Editing a minibinder against prostate and testis expressed protein 2

The target is prostate and testis expressed protein 2 from Metatheria: MDKMFLLGLSLFCLLQGGEPKLGKRTKEIVCSTCEIFKKGSCLEGEGACITKVYKGCRSQSFYTYSKEIEGWGYTHAKLECVEKCGEPVVFHPWYRLVNICCSNKNQCNMGYSLA

Starting binder: DRLRIIIRRILREVFRRMRRTRSRREIIRIGGEGIERIVRIIRRAERREERRGRLNDRVERELIRILIRAMQRIDIVIEALLN

Predicted complex (target, then binder):
Amino acid sequence: MDKMFLLGLSLFCLLQGGEPKLGKRTKEIVCSTCEIFKKGSCLEGEGACITKVYKGCRSQSFYTYSKEIEGWGYTHAKLECVEKCGEPVVFHPWYRLVNICCSNKNQCNMGYSLA
Amino acid sequence: DRLRIIIRRILREVFRRMRRTRSRREIIRIGGEGIERIVRIIRRAERREERRGRLNDRVERELIRILIRAMQRIDIVIEALLN
């Protein structure tokens, strides 16, 4: 049983700004939802969801390959509440996903890159 | 409309080619070629509407929706062929 990971988690909790936030597990945050988000606006599926701060909001950006630019071009983003963020980059043969998550303020996933 | 007809024709061709091989690598390659063609067609349509001053949120939504549906259809067919 190699639980060095558990010891690291305990130390991490102690270093988290010195505030043992047991109430953080119950604190809520509002995330934006959107099926097709582009150029700062929601083109389809605009809405909101409520989740816990420890779960967070996600902005999932989609990129497709284009021979015209010989690279990966941005198409749109999906905004949602998540249970966990997942991999920061997901590689698929013809698309790539970039996942960015936040929980620092309501609807942070809509304008995350503004910070 | 006409864009959806063209893309539906491309998808039909892509699926026909996929069924003619049993190689996982070749099936994925065919899918990638199909998606690249569709992306090219959609981006050209987007630029054309932009030049004409007709690119609004409704048009862009429909173009992106078509792309998403094409990717989903290819993923479904590939999963069916490989499982």

All structures and outcomes are computed, not measured, with each effect drawn from a comparison of predicted interfaces.

1. Should the binder's Ile74Val variant be considered a downgrade from the parent, meaning the best design so far? Prediction: No, an upgrade. This helix 3 position rests against the target's loop residue Trp94 both before and after losing a methyl group. The smaller side chain may fit more comfortably, though the unchanged contact does not explain the gain. Val74 is carried forward.

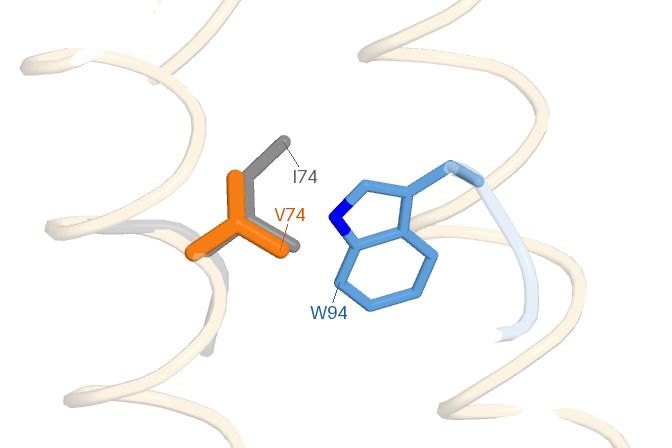
Ile74Val beside target Trp94, with the old side chain gray, the new one orange and the target residue blue. Throughout, dashed lines are the polar contacts of just the one model drawn; a bond that most other predictions lack is treated as absent in the text.

2. Is binding enhanced by the variant combining Ile35Tyr, Arg65Glu and Ile78Val? Prediction: No, greatly diminished, and the parent stays. On helix 3, Glu65 replaces a salt bridge to target Glu44 with a close pairing of negative charges, a plausible cost even though binder Arg61 picks up the bridge. Val78 still touches target Trp94, as does Tyr35 on helix 2, which also reaches target Thr64. No edit can be blamed alone.

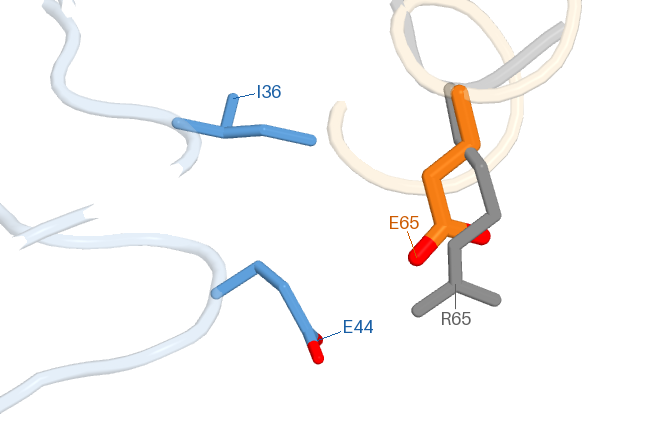
Arg65Glu with target Ile36 and Glu44.

3. Which binds more tightly, the parent or the variant with Glu36Asp, Arg40Lys and Asp75Thr? Prediction: The parent, by far. In its helix 2, Glu36 hydrogen-bonds to the backbone of target Lys67 and Arg40 lies against target Glu68, while Asp75 on helix 3 hydrogen-bonds to target His92. The variant cannot be placed reliably on the target, so the fate of these contacts is unknown.

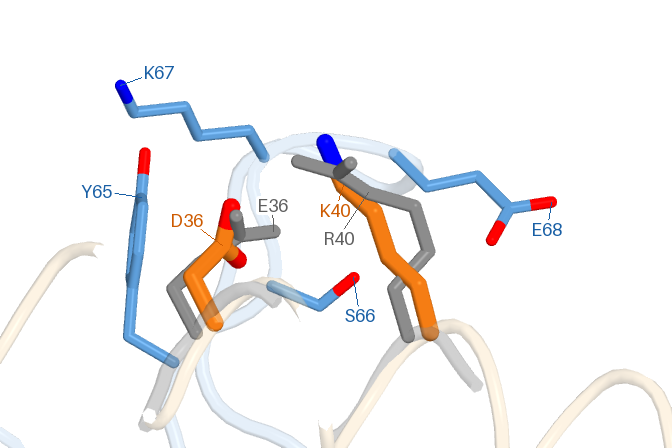
Glu36Asp and Arg40Lys with target Tyr65, Ser66, Lys67 and Glu68.

4. Is the variant with Glu36Val, Val39Leu, Arg44Val and Asp57Leu an improvement over the parent? Prediction: No, it is a long step backward. The original residues meet the target's Lys67, Thr64, Glu68 and Leu43, respectively. Three charged side chains become hydrophobic, and valine cannot reproduce the salt bridge from binder Arg44 to target Glu68. That may contribute, but no dependable bound arrangement emerges to show it. The edits are dropped.

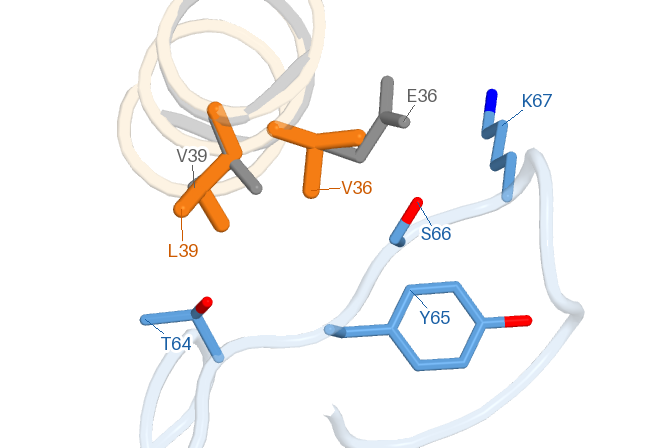
Val39Leu and Glu36Val laid onto the parent's pose, with target Thr64, Tyr65, Ser66 and Lys67.

5. Does binding get worse or better with Arg37Glu? Prediction: Most likely neither. This helix 2 position makes no lasting contact with the target as either arginine or glutamate, which probably explains why reversing its charge matters so little. The parent keeps Arg37.

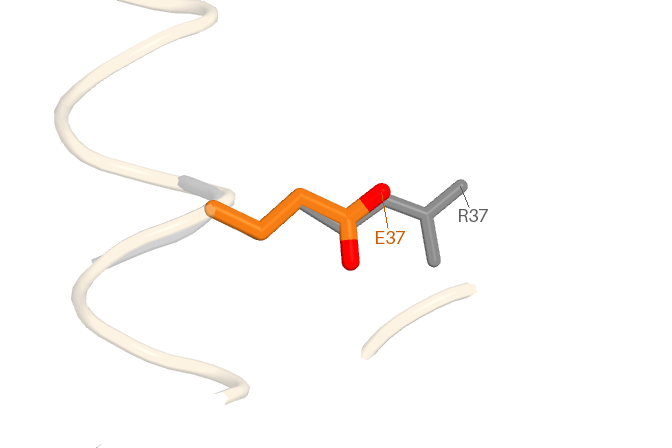
Arg37Glu, with no target residue near enough to be drawn.

6. Are Glu46Leu, Arg61Ile and Leu67Tyr together a help, a hindrance or neither for binding? Prediction: A major hindrance. In the parent, Glu46 on helix 2 forms a salt bridge with target Lys38. On helix 3, Arg61 lies across target Leu43 and Glu44, and Leu67 meets target Thr75. Lost charge pairing or a bulky tyrosine could be responsible, but the variant's placement is too uncertain to tell. The parent stands.

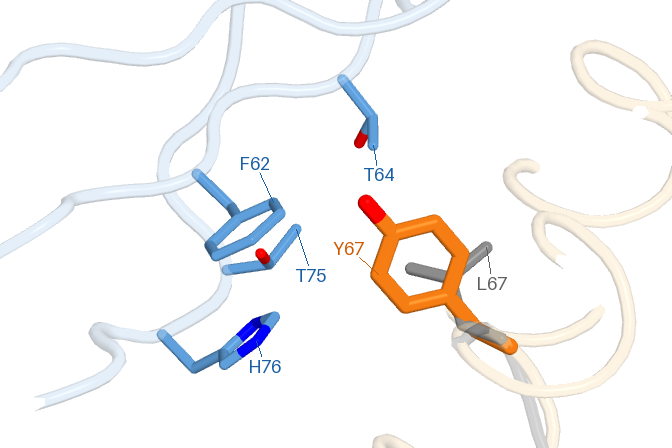
Leu67Tyr laid onto the parent's pose, with target Phe62, Thr64, Thr75 and His76.

7. Should the variant with Arg40Lys, Arg47Tyr and Arg65Asn be considered a downgrade? Prediction: Yes, a downgrade, and it is not kept. Lys40 still leans on target Glu68, but Tyr47, also on helix 2, gives up a salt bridge to that residue and finds no steady partner. Asn65 trades the salt bridge with target Glu44 for a hydrogen bond. Together, these changes suggest that both target glutamates favor a positive partner.

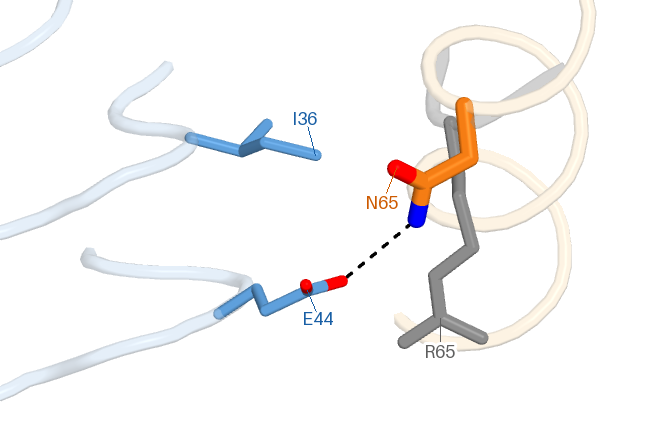
Arg65Asn with target Ile36 and Glu44.

8. Is binding enhanced by the Asp75Asn variant? Prediction: No, sharply diminished. Asp75 on helix 3 hydrogen-bonds to target His92, whereas asparagine bonds to target Tyr95 instead. The two side chains are nearly the same size, so the negative charge or the paired acceptor oxygens of aspartate probably matter here. Asp75 stays.

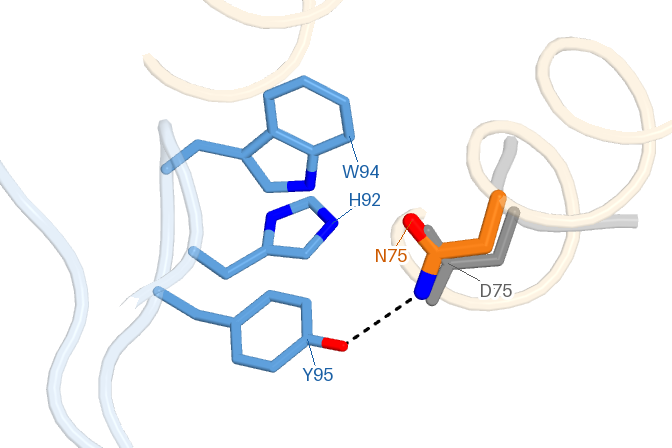
Asp75Asn with target His92, Trp94 and Tyr95.

9. Compare the parent with the variant carrying Gly32Ser, Val39Leu, Arg61Ala and Ile64Asp: which binds more tightly? Prediction: The parent does, by a wide margin. Its Gly32 grazes target Trp94, Val39 meets target Thr64, Arg61 covers target Leu43 and Glu44, and Ile64 sits against target Ile36 and His76. Putting a charge beside the target's nonpolar Ile36 may be costly, as may trimming the arginine, but the variant has no trustworthy pose to confirm either idea.

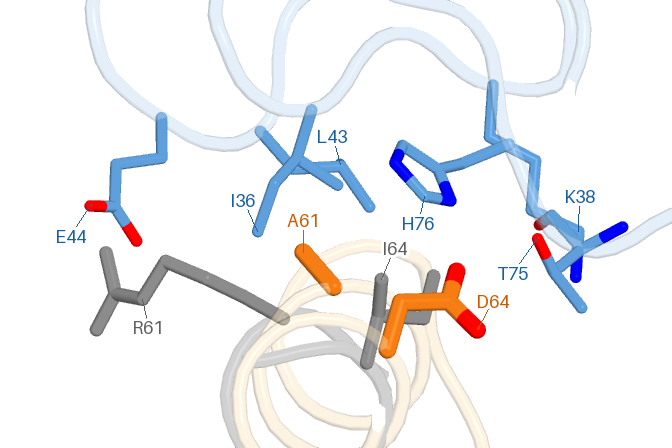
Ile64Asp and Arg61Ala laid onto the parent's pose, with target Ile36, Leu43, Glu44 and His76 among the residues drawn.

10. Is the variant with Gly31Ala, Arg43Lys and Ile68Trp an improvement? Prediction: No, it is a large step backward and is set aside. On the parent's helix 2, Gly31 skims target Trp94, and Arg43 hydrogen-bonds to target Thr64 and the backbone of target Gly73. Ile68 on helix 3 nestles against target Ile36 and His76. Lysine offers fewer hydrogen-bonding options and tryptophan may be too large, though both ideas are guesses without a reliable complex.

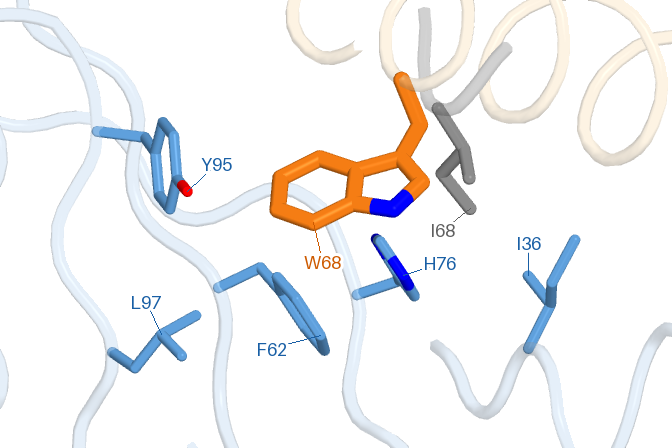
Ile68Trp with target Ile36, Phe62, His76, Tyr95 and Leu97.

11. Does binding get worse or better with Met18Leu, Arg40Asp, Asp57Asn and Ile64Thr? Prediction: Much better, most likely. Asp40 hydrogen-bonds to the target's Ser66 and the backbone of its Lys67 and Glu68. A short carboxylate appears to suit this loop despite the like charge on Glu68. Binder Thr64, branched like isoleucine, keeps the contacts with target Ile36 and His76 and adds a hydrogen bond to target Lys38. Asn57 stays against target Leu43, and position 18 on helix 1 remains without a steady contact. Elsewhere, binder Glu46 gains a salt bridge to target Lys39, and binder Glu36 shifts from target Lys67 to Tyr65. The new bonds plausibly help, but no edit is isolated. All four enter the parent.

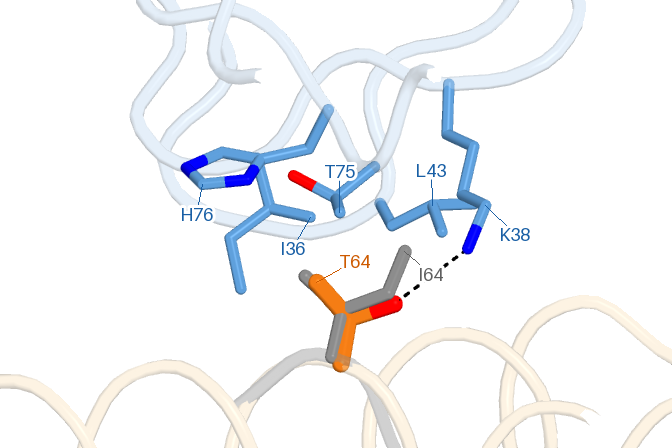
Ile64Thr with target Ile36, Lys38, Leu43, Thr75 and His76.

12. What is the verdict on Val39Ile, Arg43Asp, Glu46His and Leu55Met: a help, a hindrance or neither? Prediction: A severe hindrance, so none is kept. Arg43 lies against target Ser66, whereas Asp43 brings a negative charge near target Glu68. His46 loses the salt bridges to target Lys38 and Lys39, Ile39 touches target Thr64 but no longer Ser66, and the loop residue Met55 loses a faint contact with target Lys39. Binder Asp40 also loses its bonds to target Ser66 and Lys67. Poorer charge matching is a likely part of the cost.

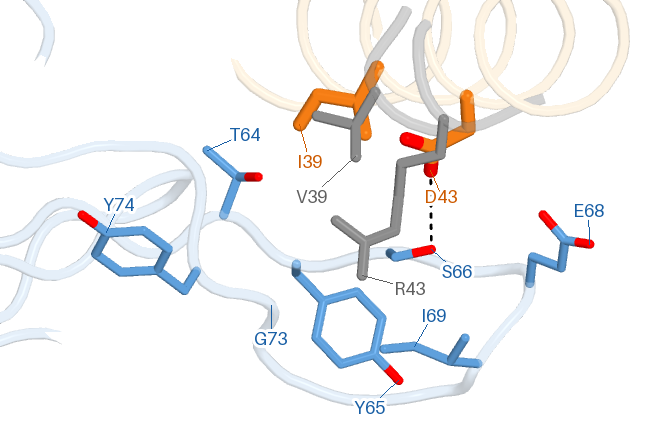
Val39Ile and Arg43Asp with target residues including Thr64, Ser66 and Glu68.

13. Should Arg43His be considered a downgrade from the parent? Prediction: Yes, a downgrade. Arginine rests against target Ser66, which histidine only brushes. The shorter, mostly neutral ring probably lacks the reach or charge that suits this helix 2 position. Arg43 stays.

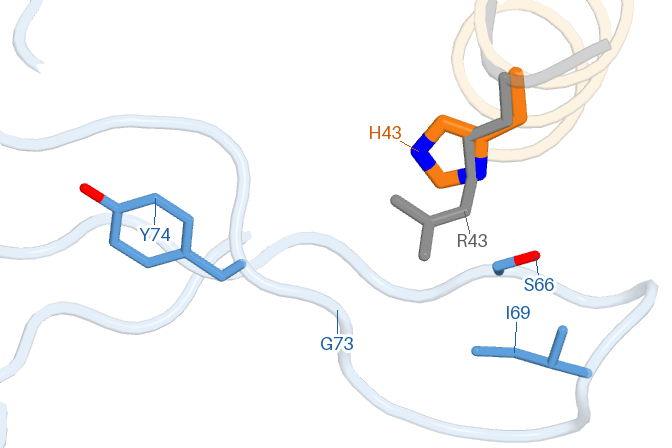
Arg43His with target Ser66, Ile69, Gly73 and Tyr74.

14. Is binding enhanced by the Ile35Val variant? Prediction: No, essentially unaltered. Both branched side chains reach target Trp94 from helix 2, so the extra methyl group seems dispensable, although binder Met71 loses its contact with target Tyr95. The parent retains Ile35.

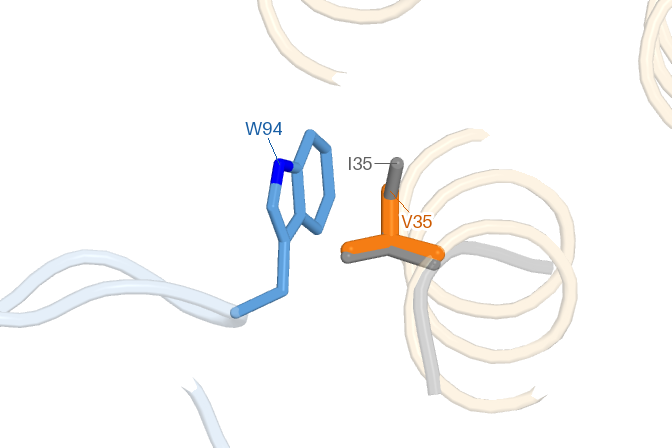
Ile35Val with target Trp94.

15. Which binds more tightly, the parent or the variant with Ile28Val, Glu36Asp and Glu60Gln? Prediction: The parent, by a long way. On helix 2, Val28 still meets target Pro93, but Asp36 only skims target Tyr65 and Lys67. On helix 3, neutral Gln60 gives up salt bridges to target Lys38 and Lys39 and most of the contact with target Leu43. Losing that charge is a plausible cause, though it cannot be separated from the other edits.

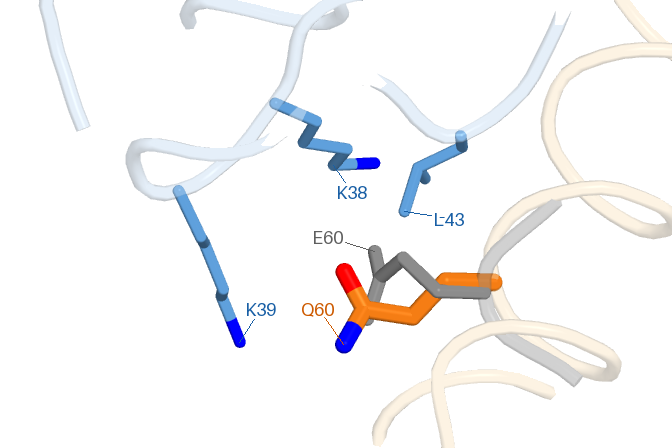
Glu60Gln with target Lys38, Lys39 and Leu43.

16. Is the variant with Asn57Ser, Arg61Gln, Leu67Val and Met71Phe an improvement? Prediction: No, it is a big step backward, and the parent is unchanged. Along helix 3, Ser57 scarcely reaches target Leu43, Val67 loses target Thr75, and Phe71 keeps target Thr64 but loses Tyr95. Gln61 gains hydrogen bonds to the target's Glu44 and Leu43 backbone, but these apparently cannot offset the thinner packing and the loosened contacts of binder Val39 and Asp40.

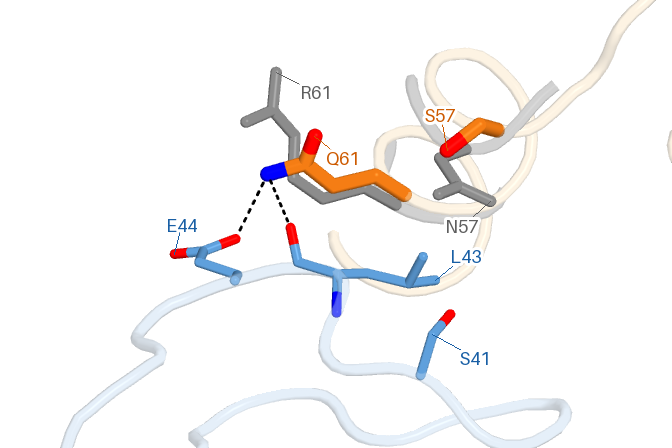
Arg61Gln and Asn57Ser with target Ser41, Leu43 and Glu44.

17. Does binding get worse or better with Gly32Arg, Glu60Asp and Ile78Val? Prediction: Better, most likely. Where glycine on helix 2 only grazes target Trp94, Arg32 lies against target Pro93. Asp60 is shorter than glutamate yet keeps the salt bridges to target Lys38 and Lys39, and Val78 stays on target Trp94. Binder Glu46 loses its bridge to target Lys39. The added packing may explain the gain, but credit belongs to the three edits jointly, and all are carried forward.

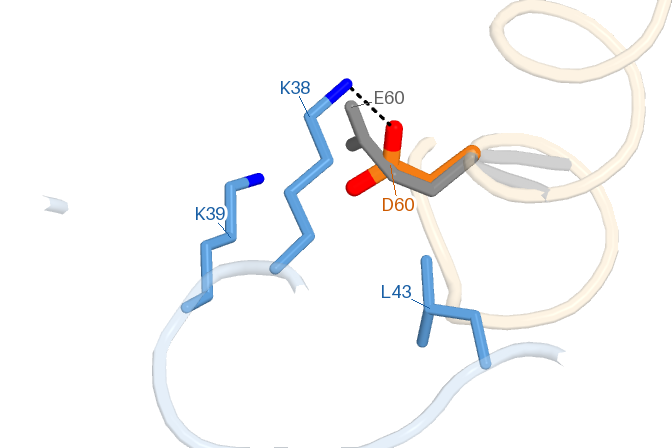
Glu60Asp with target Lys38, Lys39 and Leu43.

Variant 17 is the best design overall, with a confidently modelled interface and far better predicted binding than the start. It carries Met18Leu, Gly32Arg, Arg40Asp, Asp57Asn, Glu60Asp, Ile64Thr, Ile74Val and Ile78Val.

Final binder: DRLRIIIRRILREVFRRLRRTRSRREIIRIGREGIERIVDIIRRAERREERRGRLNNRVDRELTRILIRAMQRVDIVVEALLN

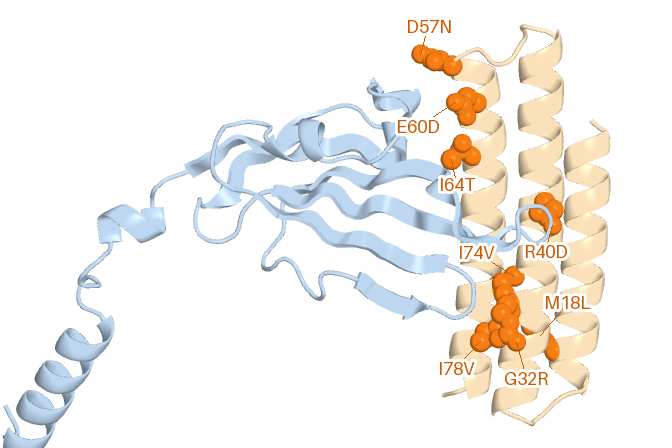
The whole final complex, with the target pale blue, the binder pale orange and side chains that differ from the start as orange spheres.

The predictions favor a binder whose helices 2 and 3 combine compact nonpolar side chains with well-placed charges. Around the target's Trp94, they favor branched aliphatic residues at binder positions 35, 74 and 78, with valine preferred to isoleucine at 74, and aspartate over asparagine at 75. The best design also sets Ile28 and Arg32 against target Pro93, Met71 against target Trp94 and Tyr95, and its own Thr64 and Ile68 against target Ile36 and His76.

Among polar contacts, the favored pattern has acidic residues at binder positions 46 and 60 facing the target's Lys38 and Lys39, arginines at 44 and 47 facing target Glu68, and arginines at 61 and 65 beside target Glu44. Near target Ser66 and the adjoining loop, it has binder Val39, a hydrogen-bonding Asp40 and a long Arg43.

The clearest edits to avoid are Asp75Asn and Arg43His, each unfavorable on its own. With less certainty, because the edits come in groups, the predictions also disfavor removing the salt-bridging charges, shortening binder Glu36, adding bulk at binder positions 39 or 68, and placing a negative charge at binder position 64.